Reading a minibinder interface through its side chains

A tyrosine sits on one of the helices of this target, a tetratricopeptide repeat-containing protein from Rhodobacterales. Around it lie leucines and an isoleucine, bordered by arginines and glutamates, so the site offers both greasy surface and charge. The starting design was a helical minibinder of 77 residues. Every statement about binding here rests on a computed assessment of a modelled complex, and neither structures nor outcomes were measured.

Target sequence: MRTLLLSAALILPAAAFAASSDDSSEPATTETTTECTDGMVWSDDAQACVAPEDSSMNDDRRYRAVRELAHAGRYDDALRVLAAMSDPQDDRVLTYLGFIHRQQGETELGFAYYRKAIAANPDNLLARSYMGQGFVDEGRLQEAYAQLVEIRTRGGAGGWPEVALRRAIETGVTTSY

Starting binder: EMSLAEQFFEALDNKDKKAMQELKEAIEKELEAARRERRASGGADPDDPYAGMSREERNEMQDLEMMAKAFARFLRQ

The binder met the site mostly with its third helix, from Asn59 to Phe74, while Phe9 reached in from the first helix to lie against the target's Leu141, Gln142 and Tyr145. Each mutant was made from, and compared with, the best design so far, called the reference. All swaps were in the binder.

The first mutant was N59G/Q62F. In the reference, Asn59 rested against the target's Arg152 and Gln62 against its Arg166. The pair was predicted to diminish binding sharply, and no reliable pose emerged. Glycine removes a side chain and tends to loosen a helix, while phenylalanine puts a bulky ring among charged residues. Either could have been responsible.

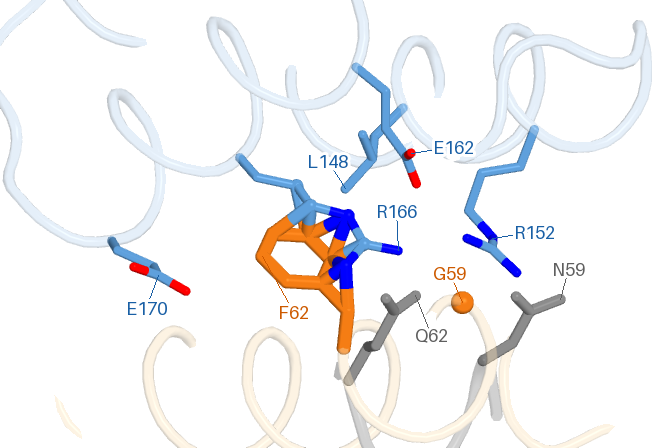
N59G/Q62F near the target's Arg152 and Arg166, with old side chains in gray, new ones in orange and target residues in blue. These views use one predicted model apiece and draw its polar contacts as dashes; the text goes by what most predictions agree on, which may be fewer bonds.

K69Q/R73Q changed two basic residues farther along the helix. Lys69 had touched the target's Glu170. Arg73 had hydrogen-bonded to the backbone of Ile169, Glu170 and Thr171 and lain against Thr171 and Gly172. Affinity was expected to fall steeply, and the binder could not be placed with confidence. Arginine suits the exposed carbonyls at the end of a target helix, so losing it was a plausible cause, although the two swaps were not separated.

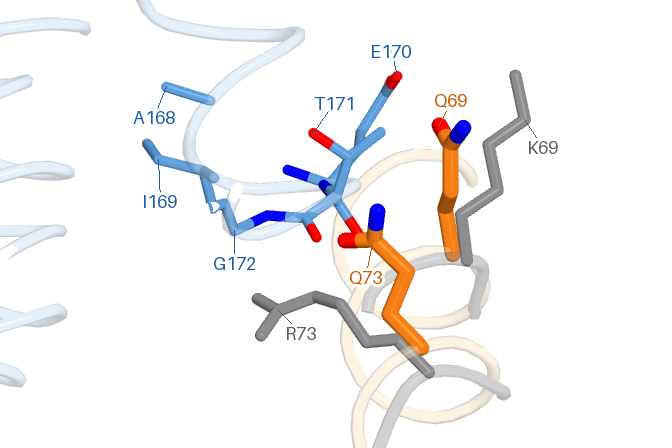
K69Q/R73Q laid onto the reference pose, beside target residues Ile169 to Gly172.

M66V/K69N paired another swap of Lys69 with one at the center of the interface, where Met66 lay among the target's Tyr145, Leu148, Arg166, Ile169 and Glu170. This mutant was predicted to diminish binding greatly and had no dependable pose. Short, branched valine may have failed to fill the space that flexible methionine occupied, but the asparagine could also have contributed.

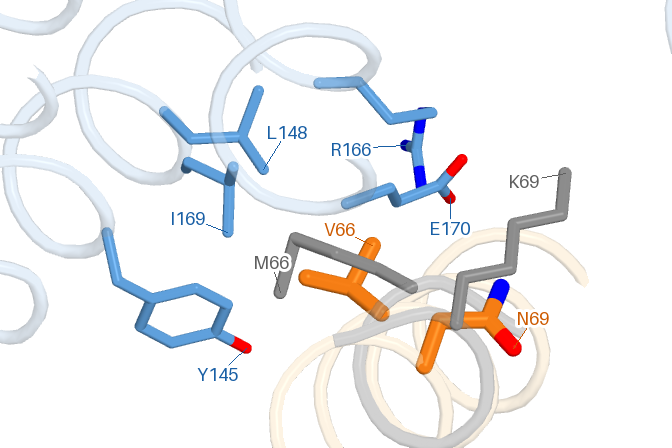
M66V/K69N with the target's Tyr145, Leu148, Arg166, Ile169 and Glu170.

In D63T/K69F, the outgoing residues were Lys69, beside Glu170, and Asp63, which leaned on the target's Tyr145, hydrogen-bonded to it and formed a salt bridge with Arg152. A large reduction in affinity was expected, again without a trustworthy pose. Threonine cannot make that salt bridge, and phenylalanine is an awkward neighbor for a glutamate, so there were two reasonable suspects.

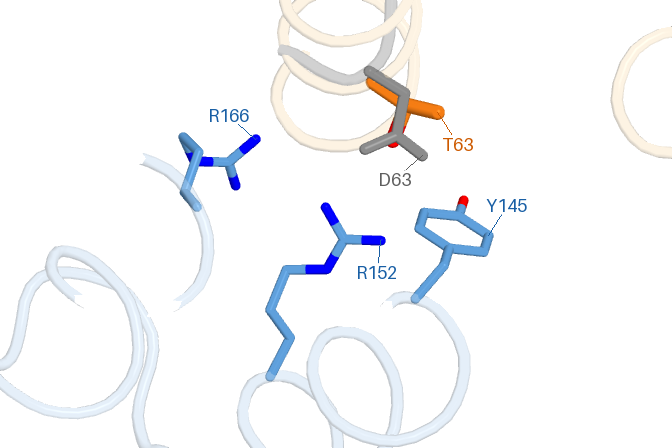
D63T laid onto the reference pose, near the target's Tyr145, Arg152 and Arg166.

K69E changed only the lysine that rested on the target's Glu170. It was predicted to diminish binding severely, leaving the pose uncertain. The swap brought a negative charge next to another negative charge, and repulsion was the simplest explanation. That did not establish whether the lysine itself was needed.

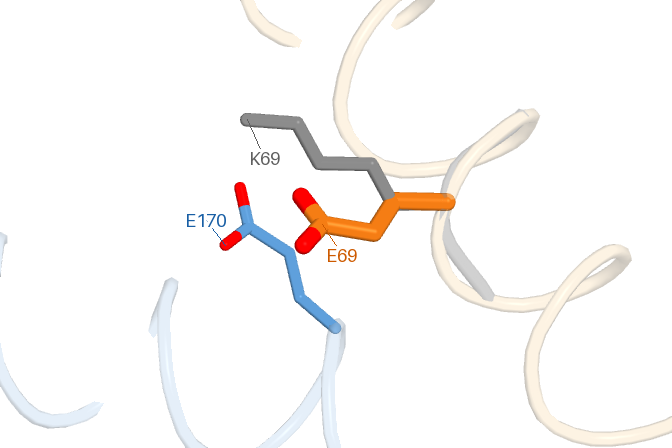
K69E laid onto the reference pose, next to the target's Glu170.

A70H replaced an alanine that only grazed the target's Ile169 and Glu170. The swap was expected to reduce affinity considerably. Histidine reached Leu141 and hydrogen-bonded to the backbone of Ile169, but the binder shifted. Its Arg73 lost the bonds to the backbone of Ile169 and Glu170, and its Phe74 came away from Leu141. The ring was probably too large for the gap, making its own contacts at its neighbors' expense.

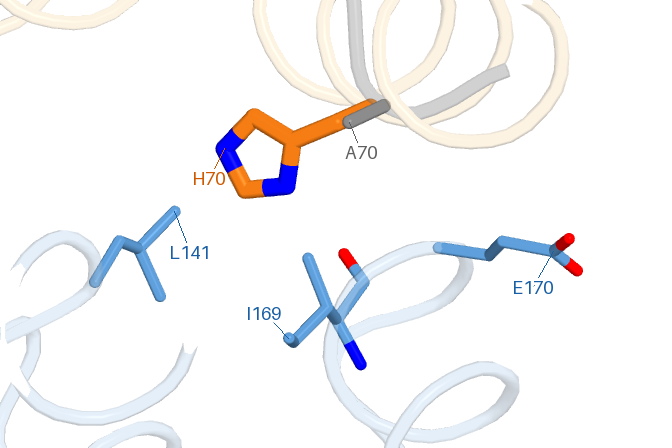
A70H among the target's Leu141, Ile169 and Glu170.

M66L/A70N altered the central methionine, which spanned the surface from the target's Tyr145 to Glu170, together with the alanine near Ile169. The prediction was for greatly diminished binding, with no convincing pose. Leucine is hydrophobic but branches where methionine stays slender, and asparagine brings a polar group toward an isoleucine. Poor fit at either position could account for the result.

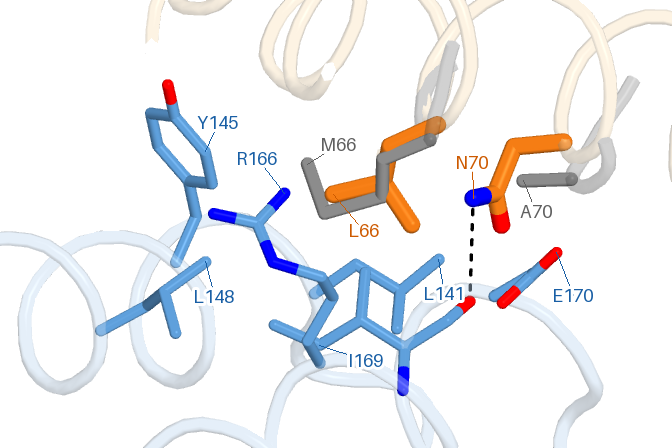
M66L/A70N with the target's Leu141, Tyr145, Leu148, Arg166, Ile169 and Glu170.

D13N/S54T involved Asp13 in the first helix and Ser54 in the loop before the third, neither of which had a persistent contact with the target. Together the swaps were predicted to boost binding substantially, and this mutant became the reference. Asn13 just brushed the target's Gln142 and Thr54 still made no lasting contact, though the binder's neighboring Arg55 now lay against Ala157 in a target loop. These modest contacts did not explain so large a gain. Removing a negative charge or adjusting the start of the helix may have helped, but neither swap was tested alone.

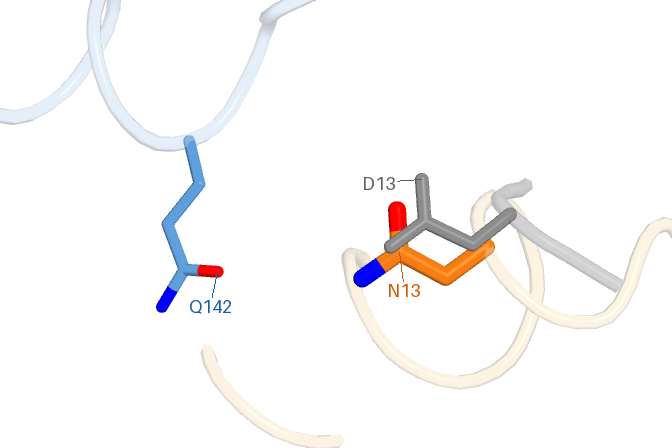
D13N near the target's Gln142.

A70V, made on that new background, returned to the alanine that skimmed the target's Ile169 and Glu170. It was expected to enhance affinity and was carried forward into the reference. Valine settled against Ile169, and the binder's Lys69 gained a salt bridge to Glu170, although Met66 lost touch with Leu148. A small hydrophobic side chain apparently filled the gap without the disruption seen with histidine.

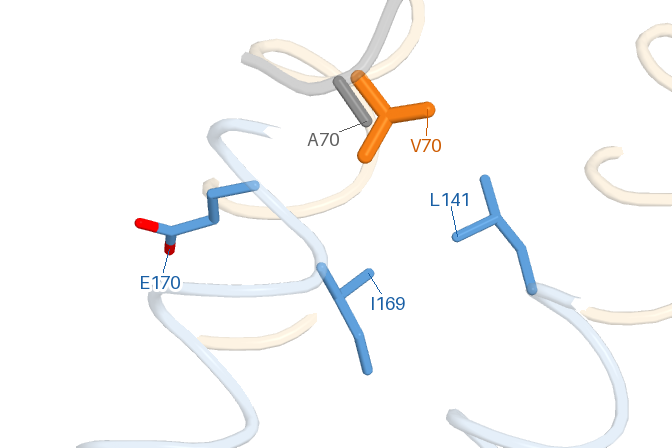
A70V beside the target's Leu141, Ile169 and Glu170.

F9L/D63E changed two residues that shared the target's Tyr145. Phe9 also touched Leu141 and Gln142, and Asp63 also paired with Arg152. These swaps were predicted to diminish binding markedly. Leu9 no longer reached Leu141, while Glu63 kept the hydrogen bond and salt bridge but stopped nestling against the tyrosine. The binder moved, bringing its Ala5 onto Tyr145 and its Met66 back to Leu148. Conservative as both swaps were, a smaller hydrophobe and a longer acid may have seated the helices less well.

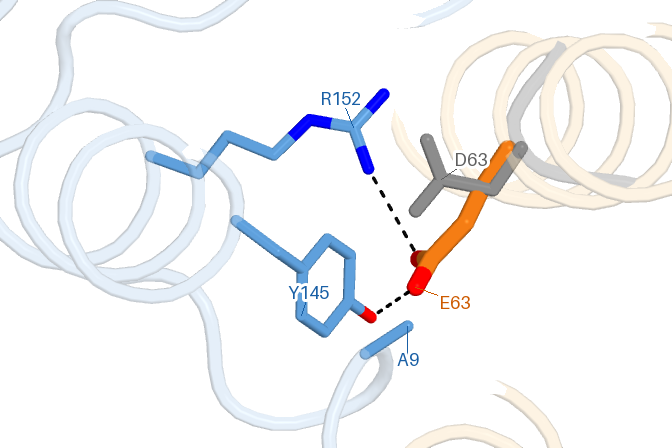
D63E near the target's Tyr145 and Arg152, with the old binder laid onto the new pose.

R73Q, this time alone, replaced the arginine that bonded to the target's backbone at Ile169, Glu170 and Thr171. Affinity was expected to drop. Gln73 made only glancing contact with Glu170 and Thr171, and the hydrogen bonds were gone. Shorter and uncharged, glutamine seemed unable to cap the end of the target helix as arginine had.

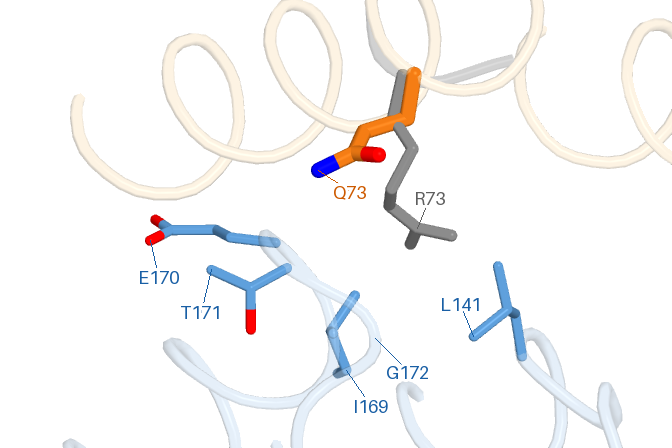
R73Q facing target residues Ile169 to Gly172.

Q62T swapped the glutamine that lay against the target's Arg166. Predicted binding was essentially unchanged, so the reference stayed. Threonine kept that contact and added a hydrogen bond to Arg152. The position evidently tolerated a smaller polar residue, and the extra bond may have earned little because exposed groups can bond to water just as well.

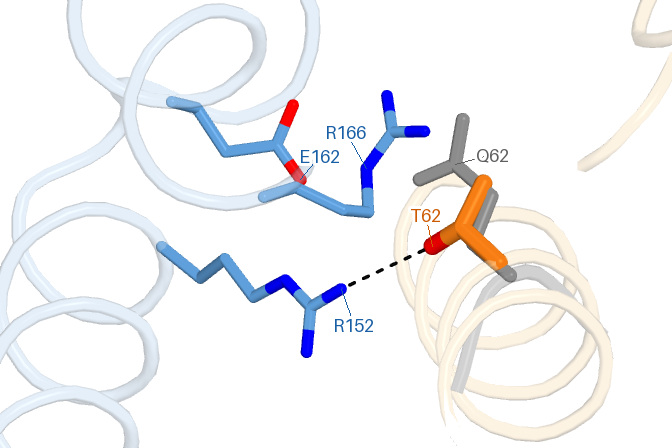
Q62T with the target's Arg152, Glu162 and Arg166.

K69G removed the lysine side chain, which by now both rested on the target's Glu170 and formed a salt bridge with it. The expected affinity stayed about level, and the swap was not kept. Gly69 hardly met Glu170, but the binder's Val70 now touched it and Met66 regained Leu148. On this background the salt bridge looked dispensable, suggesting that K69E had suffered more from the added acid than from the missing lysine.

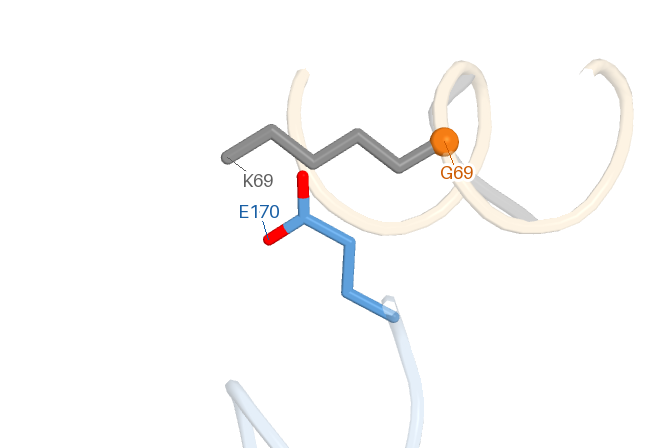
K69G near the target's Glu170, with the old binder laid onto the new pose.

R76A trimmed an arginine near the binder's C-terminus that had no regular partner on the target. It was predicted to leave binding much as it was, and the reference was retained. The pose shifted, but alanine likewise stayed clear of the target, as would fit a position outside the interface.

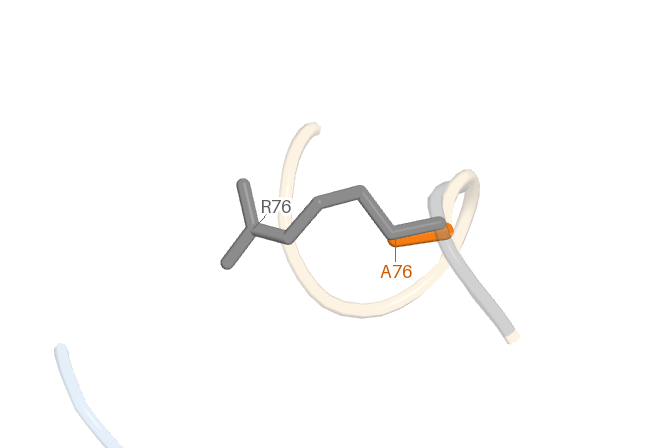
R76A, with no target residue close enough to be drawn.

D63E/R73K preserved both charges while changing the side chains that carried them. Asp63 had engaged the target's Tyr145 and Arg152, and Arg73 the backbone from Ile169 to Thr171. The mutant was expected to reduce affinity heavily. Glu63 kept the aspartate's contacts, but Lys73 merely skirted the stretch from Ile169 to Gly172, without hydrogen bonds. Elsewhere in the binder, Asn59 left Arg152, while Ala5 met Tyr145 and Met66 met Leu148. Lysine's failure to hold the backbone was a likely cost, and the longer acid may have added to it.

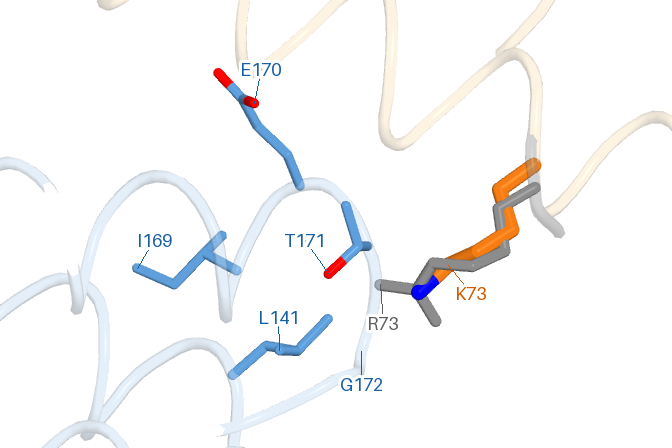
R73K beside target residues Ile169 to Gly172.

A5Q/R73K combined the same swap of the backbone-binding arginine with one in the first helix, where Ala5 lightly touched the target's Tyr145. The pair was predicted to diminish binding. Gln5 lay more fully against the tyrosine, and Lys73 contacted Thr171 and bonded to its backbone, but the bonds to Ile169 and Glu170 were lost. Lysine's compact amino group probably could not span the carbonyls as arginine's broad guanidinium did. The glutamine's own effect remained unknown.

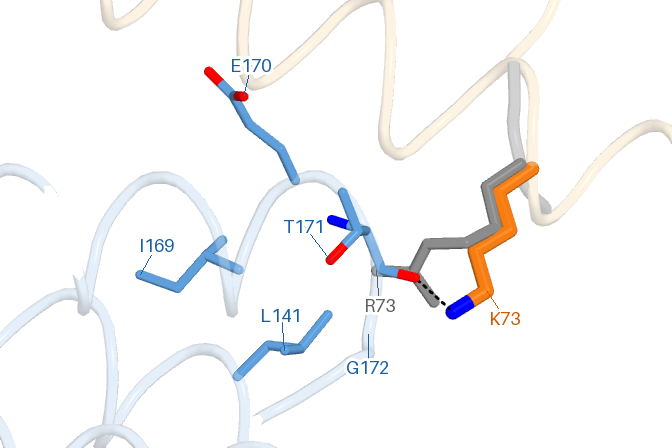
R73K with the target's Ile169, Glu170, Thr171 and Gly172.

The best design overall was D13N/S54T/A70V. It had a confidently modelled interface and was predicted to bind far better than the starting design.

Final binder: EMSLAEQFFEALNNKDKKAMQELKEAIEKELEAARRERRASGGADPDDPYAGMTREERNEMQDLEMMAKVFARFLRQ

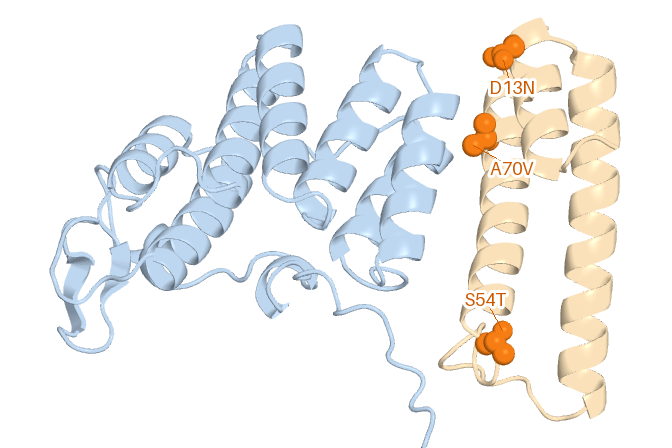
The final complex, with the target in pale blue, the binder in pale orange and side chains that differ from the start as orange spheres.

For this target, the predictions favored a hydrophobic center held by well-placed polar groups. The binder's Phe9 and Phe74 covered the target's Leu141, Met66 lay between Tyr145 and Ile169, and a small hydrophobe, valine, suited position 70. Asp63 linked the target's Tyr145 and Arg152, and Arg73 held the backbone from Ile169 to Thr171. The evidence for arginine at 73 and valine at 70 came from single swaps. Phe9, Asn59, Asp63 and Met66 were changed only in pairs, all unfavorable, and Phe74 was never varied, so keeping them is the cautious choice. Asn13 and Thr54 were favored together, for reasons that stayed unclear.

The predictions allowed threonine at binder position 62, glycine at 69 and alanine at 76. They argued against an acid at 69 facing the target's Glu170, a bulky ring at 70, and glutamine or probably even lysine in place of Arg73.